User: What is the target, and where does the binder sit on it?

Target sequence: MSPHTSTMAMVGDAHIHFDYSSPGVRNRIVFGGLLPYDAVWQAGAHNATWMETNKDLTIDGKVLNAGKYGFFVIPNQEEWTIIFNTNWDQHGKDEYDENNDVLRFKVAPKISEEIKEHLEYKVTKVNNTSGTISLSWEKVIVEFPFEVN

Starting binder: SKELREALENQEEDYEIIKGMPLDQEKLRVVVKNQIRQLEKIPSEEVAQKFIEKYRELLEEIEESDDYDAAKEKFDRITEELIEELREEVANQ

Computed backbone of the complex, before any changes:
């Protein structure tokens, strides 16, 4: 069973919140097995993962306005695609609609020596105007910076 | 058995993850192969052998046709049947 959980951080006046379900590896092959490469994944287990921010952010040189967004990823061996989408409340619907994407960019994954058993998001303050968001599961870490506007 | 209970829990969680994913024919093939791999971990169970065969037949159909919608519907039916039978096996433990 994948427990529902959340994580949050303050970066300056920005409150960044992720809400997600945290599946376990459970001695499986996750990326390239359970989750095919190059397929959009809701980056969790049950409902779509979402992020909320009370301040505009700059991510990958683009502005993400304050609000609540569905979070999706496309796993790939060399470059993951990170997706913020206006549809954060899908209530178990199984269709992703790319027409609702507001931000899309690629991040090279890092490979860890140890398995992260349960999917984990972290929002980490770097200073009062910047931070990082990371996703870790199995031996994969995907991390990208953001700036608070 | 412990193995059957673990298999049931895995199948229920995995299906929740997979059933909402937008896949294509090639990616569905990966998912079906993964189902076979998971069932091969409990090869002494009759339910495992039964559903390995069903998934192998589906793989052949995927190779012979590009009708994704038909293949996906069959994948869902087979997987839902698997979960139902695993629930029955666990309940009889």
């Amino acid at each position: 069973m994948s427990p529902h959980t959340s994580t949050m951080a303050m970066v300056g006046d920005a409150h960044i919140h992720f809400d997600y379900s945290s599946p376990g590896v459970r001695n499986r092959i996750v990326f390239g097995g359970l989750l095919p490469y190059d397929a959009v994944w809701q980056a969790g287990a049950h409902n779509a993962t979402w992020m909320e921010t009370n301040k505009d952010l700059t991510i990958d040189g683009k502005v993400l306005n304050a609000g609540k967004y569905g979070f999706f990823v496309i796993p790939n061996q060399e470059e993951w695609t990170i997706i913020f989408n206006t549809n954060w409340d899908q209530h178990g619907k199984d269709e992703y609609d790319e027409n609702n994407d507001v931000l899309r960019f690629k991040v090279a994954p890092k490979i860890s020596e140890e398995i992260k058993e349960h999917l984990e998001y972290k929002v980490t303050k770097v200073n009062n105007t910047s931070g990082t968001i990371s996703l870790s599961w199995e031996k994969v870490i995907v991390e990208f910076p953001f700036e608070v506007n | 058995s412990k193995e059957l209970r673990e298999a049931l829990e895995n199948q229920e969680e995995d299906y929740e993850i997979i059933k909402g994913m937008p896949l294509d024919q090639e990616k569905l093939r990966v998912v079906v192969k993964n189902q076979i791999r998971q069932l091969e971990k409990i090869p002494s169970e009759e339910v495992a052998q039964k559903f390995i065969e069903k998934y192998r037949e589906l793989l052949e159909e995927i190779e012979e046709s590009d009708d994704y919608d038909a293949a996906k519907e069959k994948f869902d039916r087979i997987t839902e049947e698997l979960i139902e039978e695993l629930r029955e096996e666990v309940a009889n433990q």

Advisor: The target is a DUF2911 domain-containing protein from Bacteroidota, possibly just one domain of it. Its site is mostly loops, with basic R26 and R28 near a nonpolar stretch of L34, L35 and P36. The 93-residue minibinder meets it with helices 1 and 2 and their connecting loop. All structures and binding effects here are predictions from modelled interfaces, not measurements.

User: Round 1 makes the binder mutations E6→D/Q38→E/F51→H. What happens?

Advisor: The modelled interface holds about level, so the starting design remains the parent, on which mutations are made. Binder positions 6 and 51 have no steady target contact before or after. On helix 2, E38 settles against the target's R28, which glutamine only grazed, but binder D14 stops packing there, possibly offsetting the gain.

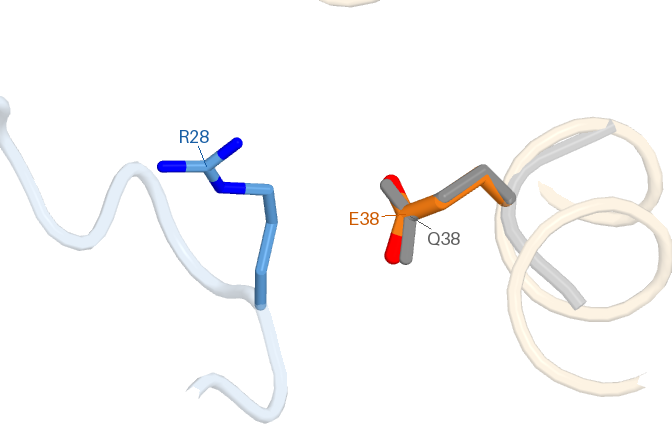
Q38→E is shown with the old side chain in gray, the new one in orange and target R28 in blue. Each close-up shows one of several predicted models, with close polar atoms joined by dashes; the text follows the consensus of the predictions, so the two can differ.

User: And G20→N/P22→F/K41→H?

Advisor: This is computed to be roughly neutral and is not kept. In the binder's loop, N20 gains hydrogen bonds to the target backbone at Q42, A45 and N47, while F22 reaches target V40 and Y96, among others. However, H41 loses lysine's hydrogen bond to target N27, and binder D14 loses its salt bridge to target R26. Gains and losses may cancel.

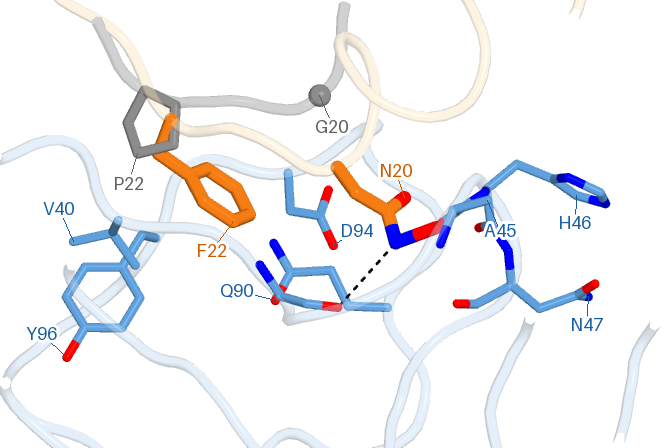
P22→F and G20→N appear with target residues including V40, Q42, A45, N47 and Y96.

User: What about E16→Q/K41→W?

Advisor: The modelled interface deteriorates sharply, with no reliable pose. In the parent, E16 lies against target H46, and K41 hydrogen-bonds to the target's N27 backbone. A rigid indole may not reproduce lysine's reach, though either mutation could be responsible.

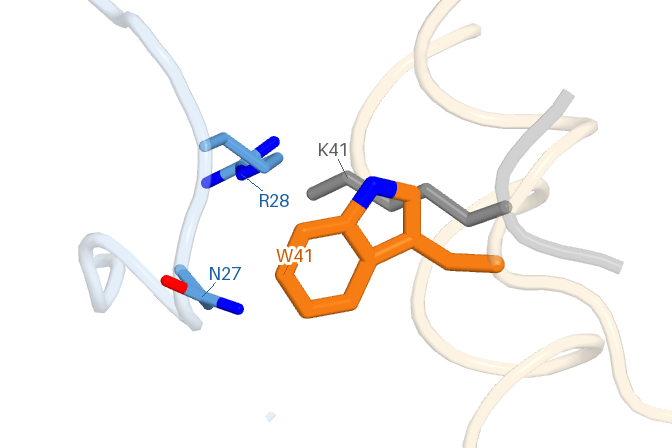
K41→W is shown beside target N27 and R28.

User: How does E13→K/L23→P fare?

Advisor: It is computed to be strongly unfavorable, and the binder cannot be placed with confidence. The parent's E13, on helix 1, hydrogen-bonds to target S2 and forms a salt bridge with target R26, so lysine plausibly brings repulsion. Proline also replaces a loop leucine that rested on target P36.

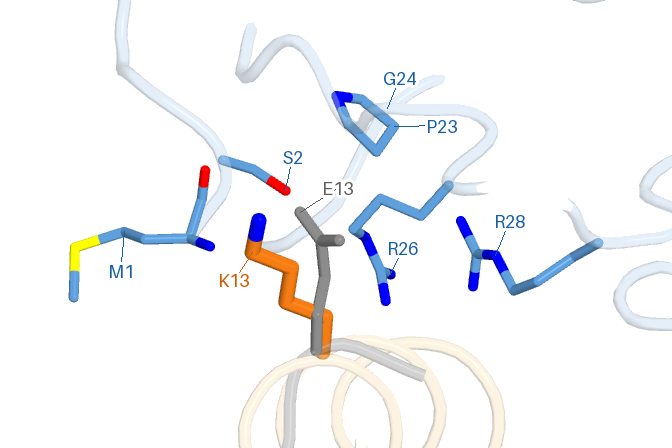
E13→K is overlaid on the parent's pose near target S2, R26 and R28.

User: What follows from N10→K/E13→Y/D14→Q?

Advisor: A large deterioration of the modelled interface, leaving no dependable pose. All three parent residues engage target R26, and binder D14 also pairs with target R28. Removing two acids and adding a lysine probably suits these arginines poorly.

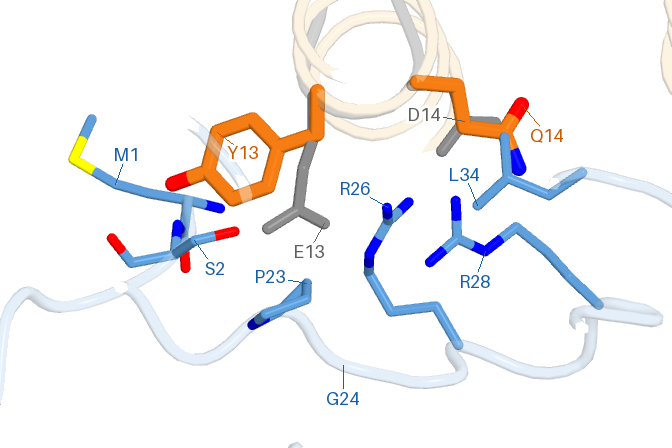
E13→Y and D14→Q are laid onto the parent's pose by target R26, R28 and L34.

User: Round 6 is E13→D/E16→I/K27→R. What is predicted?

Advisor: The set is computed to be highly unfavorable, and its new contacts are uncertain. Aspartate keeps the charge but may be too short to link target S2 and R26. The residues facing target H46 and P36 change too, so the cause is unresolved.

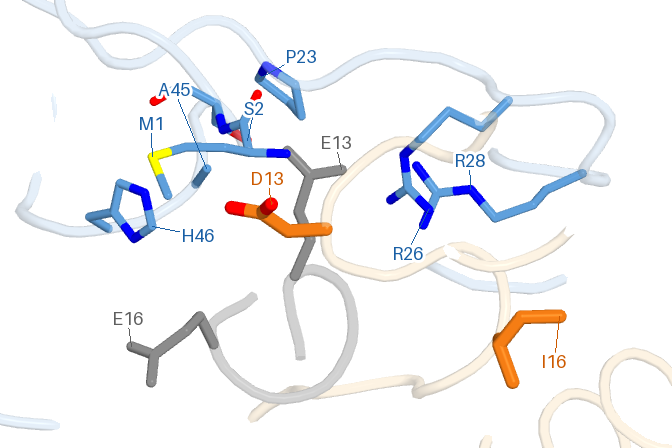
E13→D and E16→I are superimposed on the parent's pose with target S2, R26 and H46.

User: And G20→I/M21→H/N34→L?

Advisor: Here the modelled interface deteriorates badly, without a trustworthy pose. The parent's M21 nestles against target L35 and W41, a nonpolar patch that may not suit histidine. Losing the flexible loop glycine, or the asparagine beside target G33, could also matter.

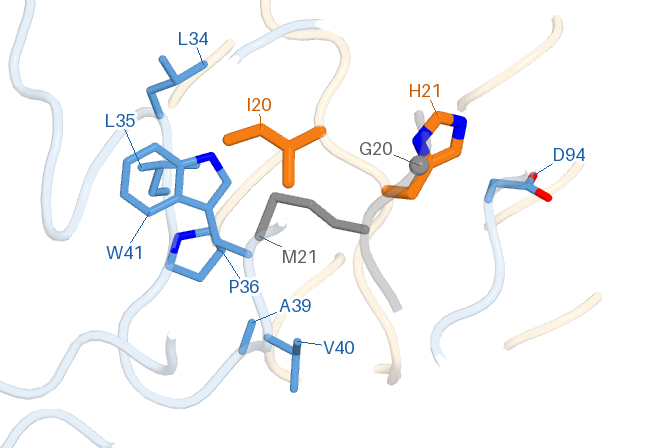
M21→H and G20→I are overlaid on the parent's pose near target L35, V40 and W41.

User: What does E13→K/K19→R/M21→A do?

Advisor: It is computed to be very unfavorable, and no convincing pose emerges. Binder K19 had no steady target contact. Likelier causes are the charge reversal beside target R26 and an alanine too small to cover target L35 and W41.

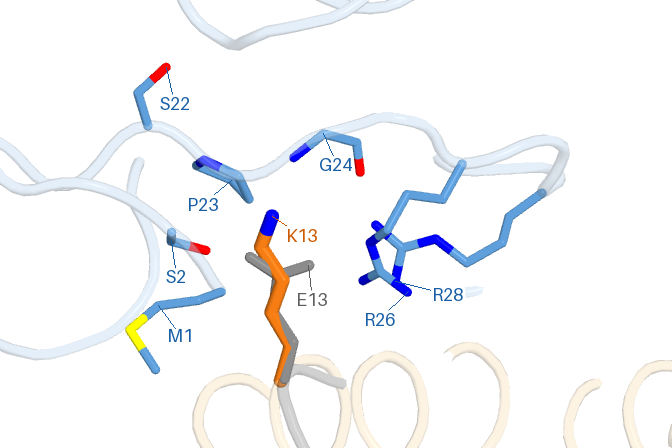
E13→K is placed on the parent's pose among target S2, P23, R26 and R28.

User: How about I17→V/K27→M?

Advisor: The modelled interface deteriorates greatly, leaving the binder's placement uncertain. On helix 1, I17 fits against target P23 and A45, where valine might leave a gap. On helix 2, methionine removes a positive charge near target D38. The two effects cannot be separated.

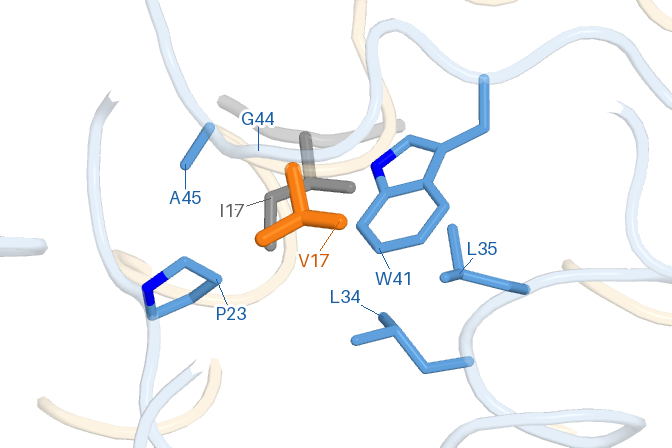
I17→V is shown with target P23, L34, L35, W41 and A45.

User: Round 10 brings N10→W/M21→V. What is the result?

Advisor: The pair is computed to be strongly unfavorable, and the pose shifts. Binder W10 still touches target R26 but lacks asparagine's hydrogen bond. Binder V21 loses target L35 and W41, perhaps because its short, branched side chain cannot reach as far as methionine.

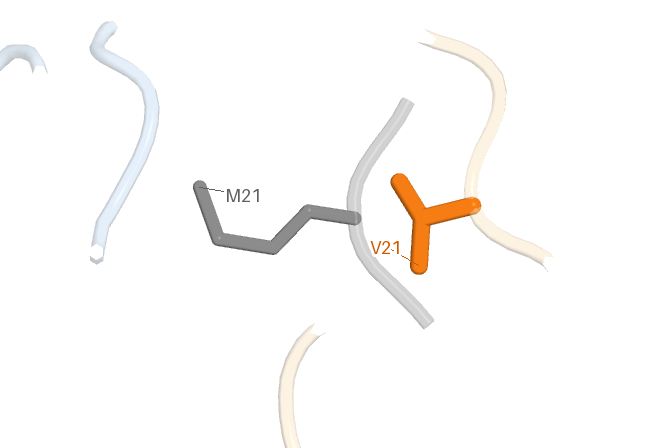
M21→V is shown with the parent laid onto the new pose and no target residue near enough to draw.

User: And K27→Q/Q38→E?

Advisor: The modelled interface improves, and this becomes the parent. K27 lay against target P36, D38 and A39. Q27 keeps the P36 contact and adds hydrogen bonds to the target backbone at Y37 and D38, a natural role for an amide beside a loop. Binder position 38 only brushes target R28 either way. Q27 therefore looks the likelier contributor, although it is not tested alone.

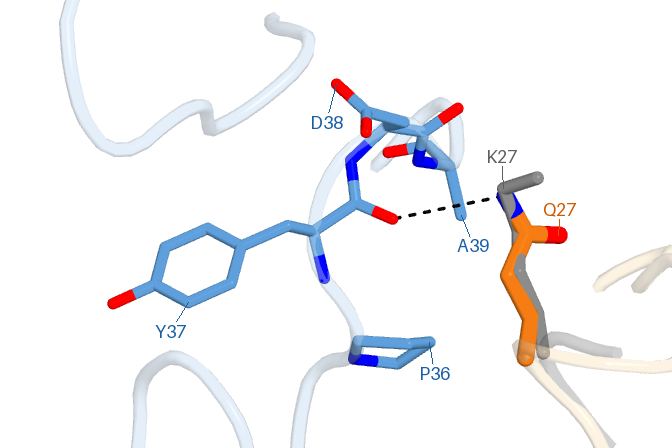
K27→Q appears beside target P36, Y37, D38 and A39.

User: What happens with N10→D/E16→F/I17→V?

Advisor: Against the new parent, this is computed to be highly unfavorable, with no reliable pose. The parent's N10 hydrogen-bonds to target R26, its E16 meets target H46, and its I17 contacts target P23, L34, L35 and A45. Valine may again underfill that patch, but the other mutations cloud the inference.

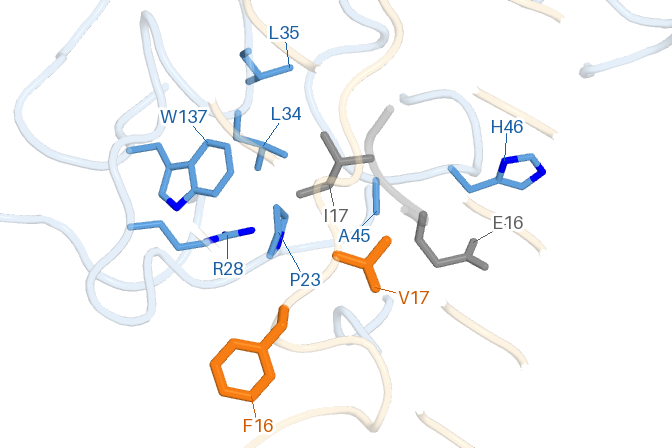
I17→V and E16→F are overlaid on the parent's pose near target P23, L34, L35, A45 and H46.

User: What about N10→E/E38→Y?

Advisor: The modelled interface deteriorates steeply. Binder E10 touches target R26 without the former hydrogen bond, Y38 finds no steady partner, and binder E13 loses contacts with target S2, P23 and G24. An extra acid near arginine apparently does not guarantee a gain.

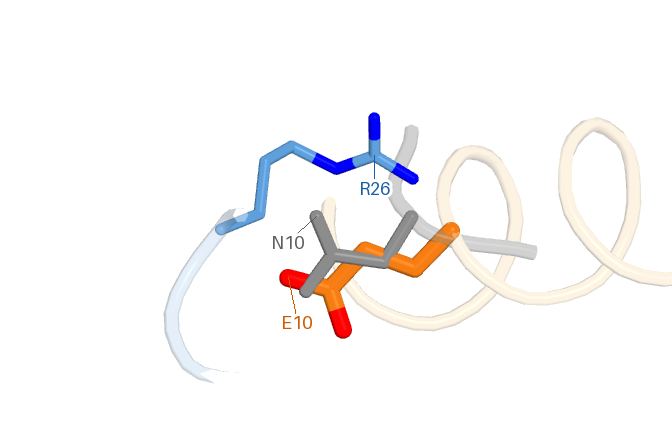
N10→E is shown next to target R26.

User: How does Q27→L/N34→F turn out?

Advisor: It is computed to be very unfavorable, and the pose is unresolved. Leucine's side chain cannot hydrogen-bond to the target backbone at Y37 and D38, while phenylalanine may crowd target G33, where asparagine fitted.

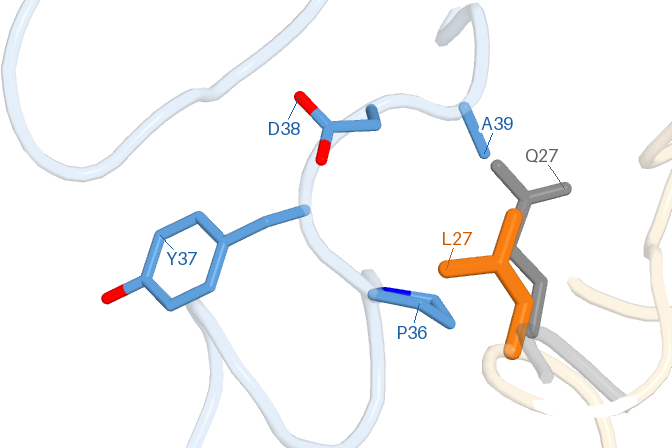
Q27→L appears with target P36, Y37, D38 and A39.

User: Round 15 is D14→S/G20→N/V47→I. What changes?

Advisor: The modelled interface improves, so all three mutations pass into the parent. S14 trades aspartate's salt bridges with target R26 and R28 for a hydrogen bond to R28, while binder E13 gains a salt bridge to that arginine. Serine may leave room for this rearrangement. Binder N20 and I47, the latter on helix 3, make no steady target contact. The contacts do not fully explain the gain, and no single mutation can be credited.

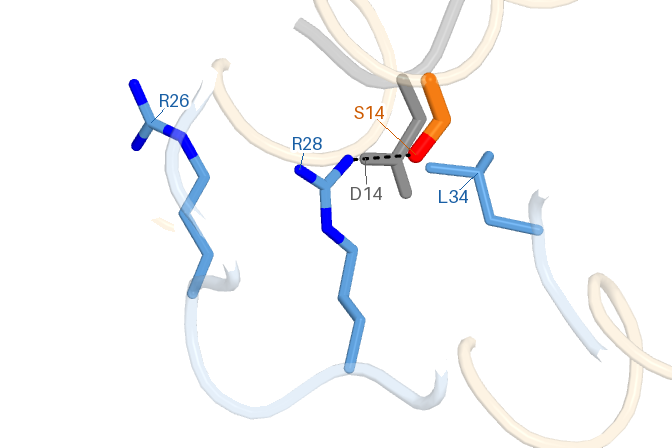
D14→S is shown with target R26, R28 and L34.

User: And E16→P/I18→L/K41→R?

Advisor: These are computed to be strongly unfavorable, with no dependable pose. Proline removes the glutamate that engages target H46 and may distort helix 1. The other mutations could disturb binder I18's fit against target L34 and binder K41's hydrogen bond to target N27.

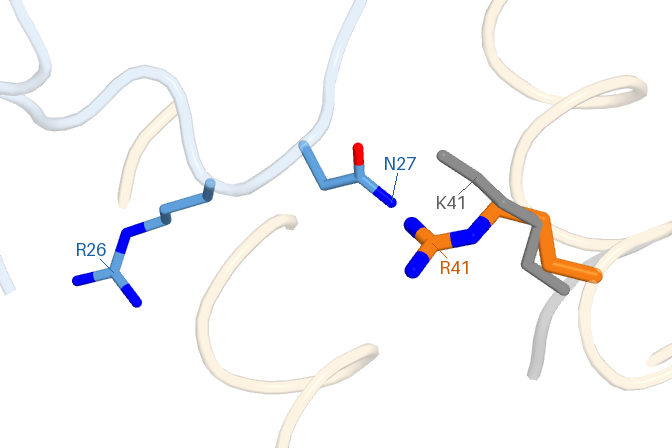
K41→R is laid onto the parent's pose beside target R26 and N27.

User: Which design is best overall?

Advisor: The round 15 design, carrying D14→S/G20→N/K27→Q/Q38→E/V47→I. Its modelled interface improves greatly on the start and is predicted with confidence.

Final binder: SKELREALENQEESYEIIKNMPLDQEQLRVVVKNQIRELEKIPSEEIAQKFIEKYRELLEEIEESDDYDAAKEKFDRITEELIEELREEVANQ

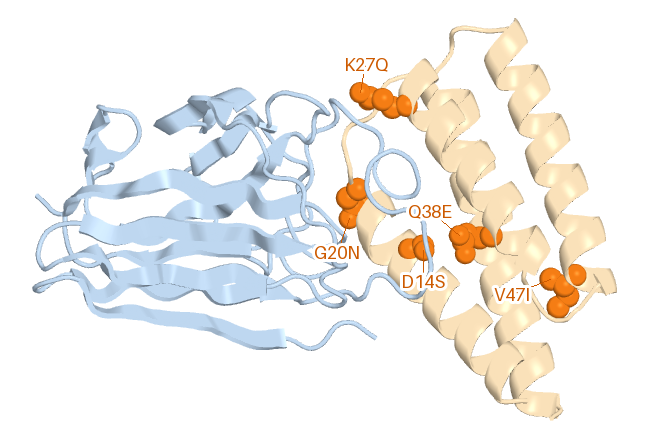
The final complex shows the target in pale blue, the binder in pale orange and side chains that differ from the start as orange spheres.

User: What does this target want from a binder?

Advisor: The predictions favor polar partners on helix 1 for target R26 and R28: glutamate at 13 bridging both, asparagine at 10 and a small hydrogen-bonding residue such as serine at 14. Binder E16 engages target H46. Nonpolar binder I17, I18 and M21 cover target P23, A45, L34, L35 and W41, while binder V30 and V31 meet target P36. Binder Q27 and K41 hydrogen-bond to the backbone of the target's loops.

The predictions disfavor designs that replace binder E13 or E16, shorten I17 or M21, put a bulky hydrophobic residue at 34, or introduce proline at 16 or 23. Every round combines mutations, so these preferences for individual positions remain inferences.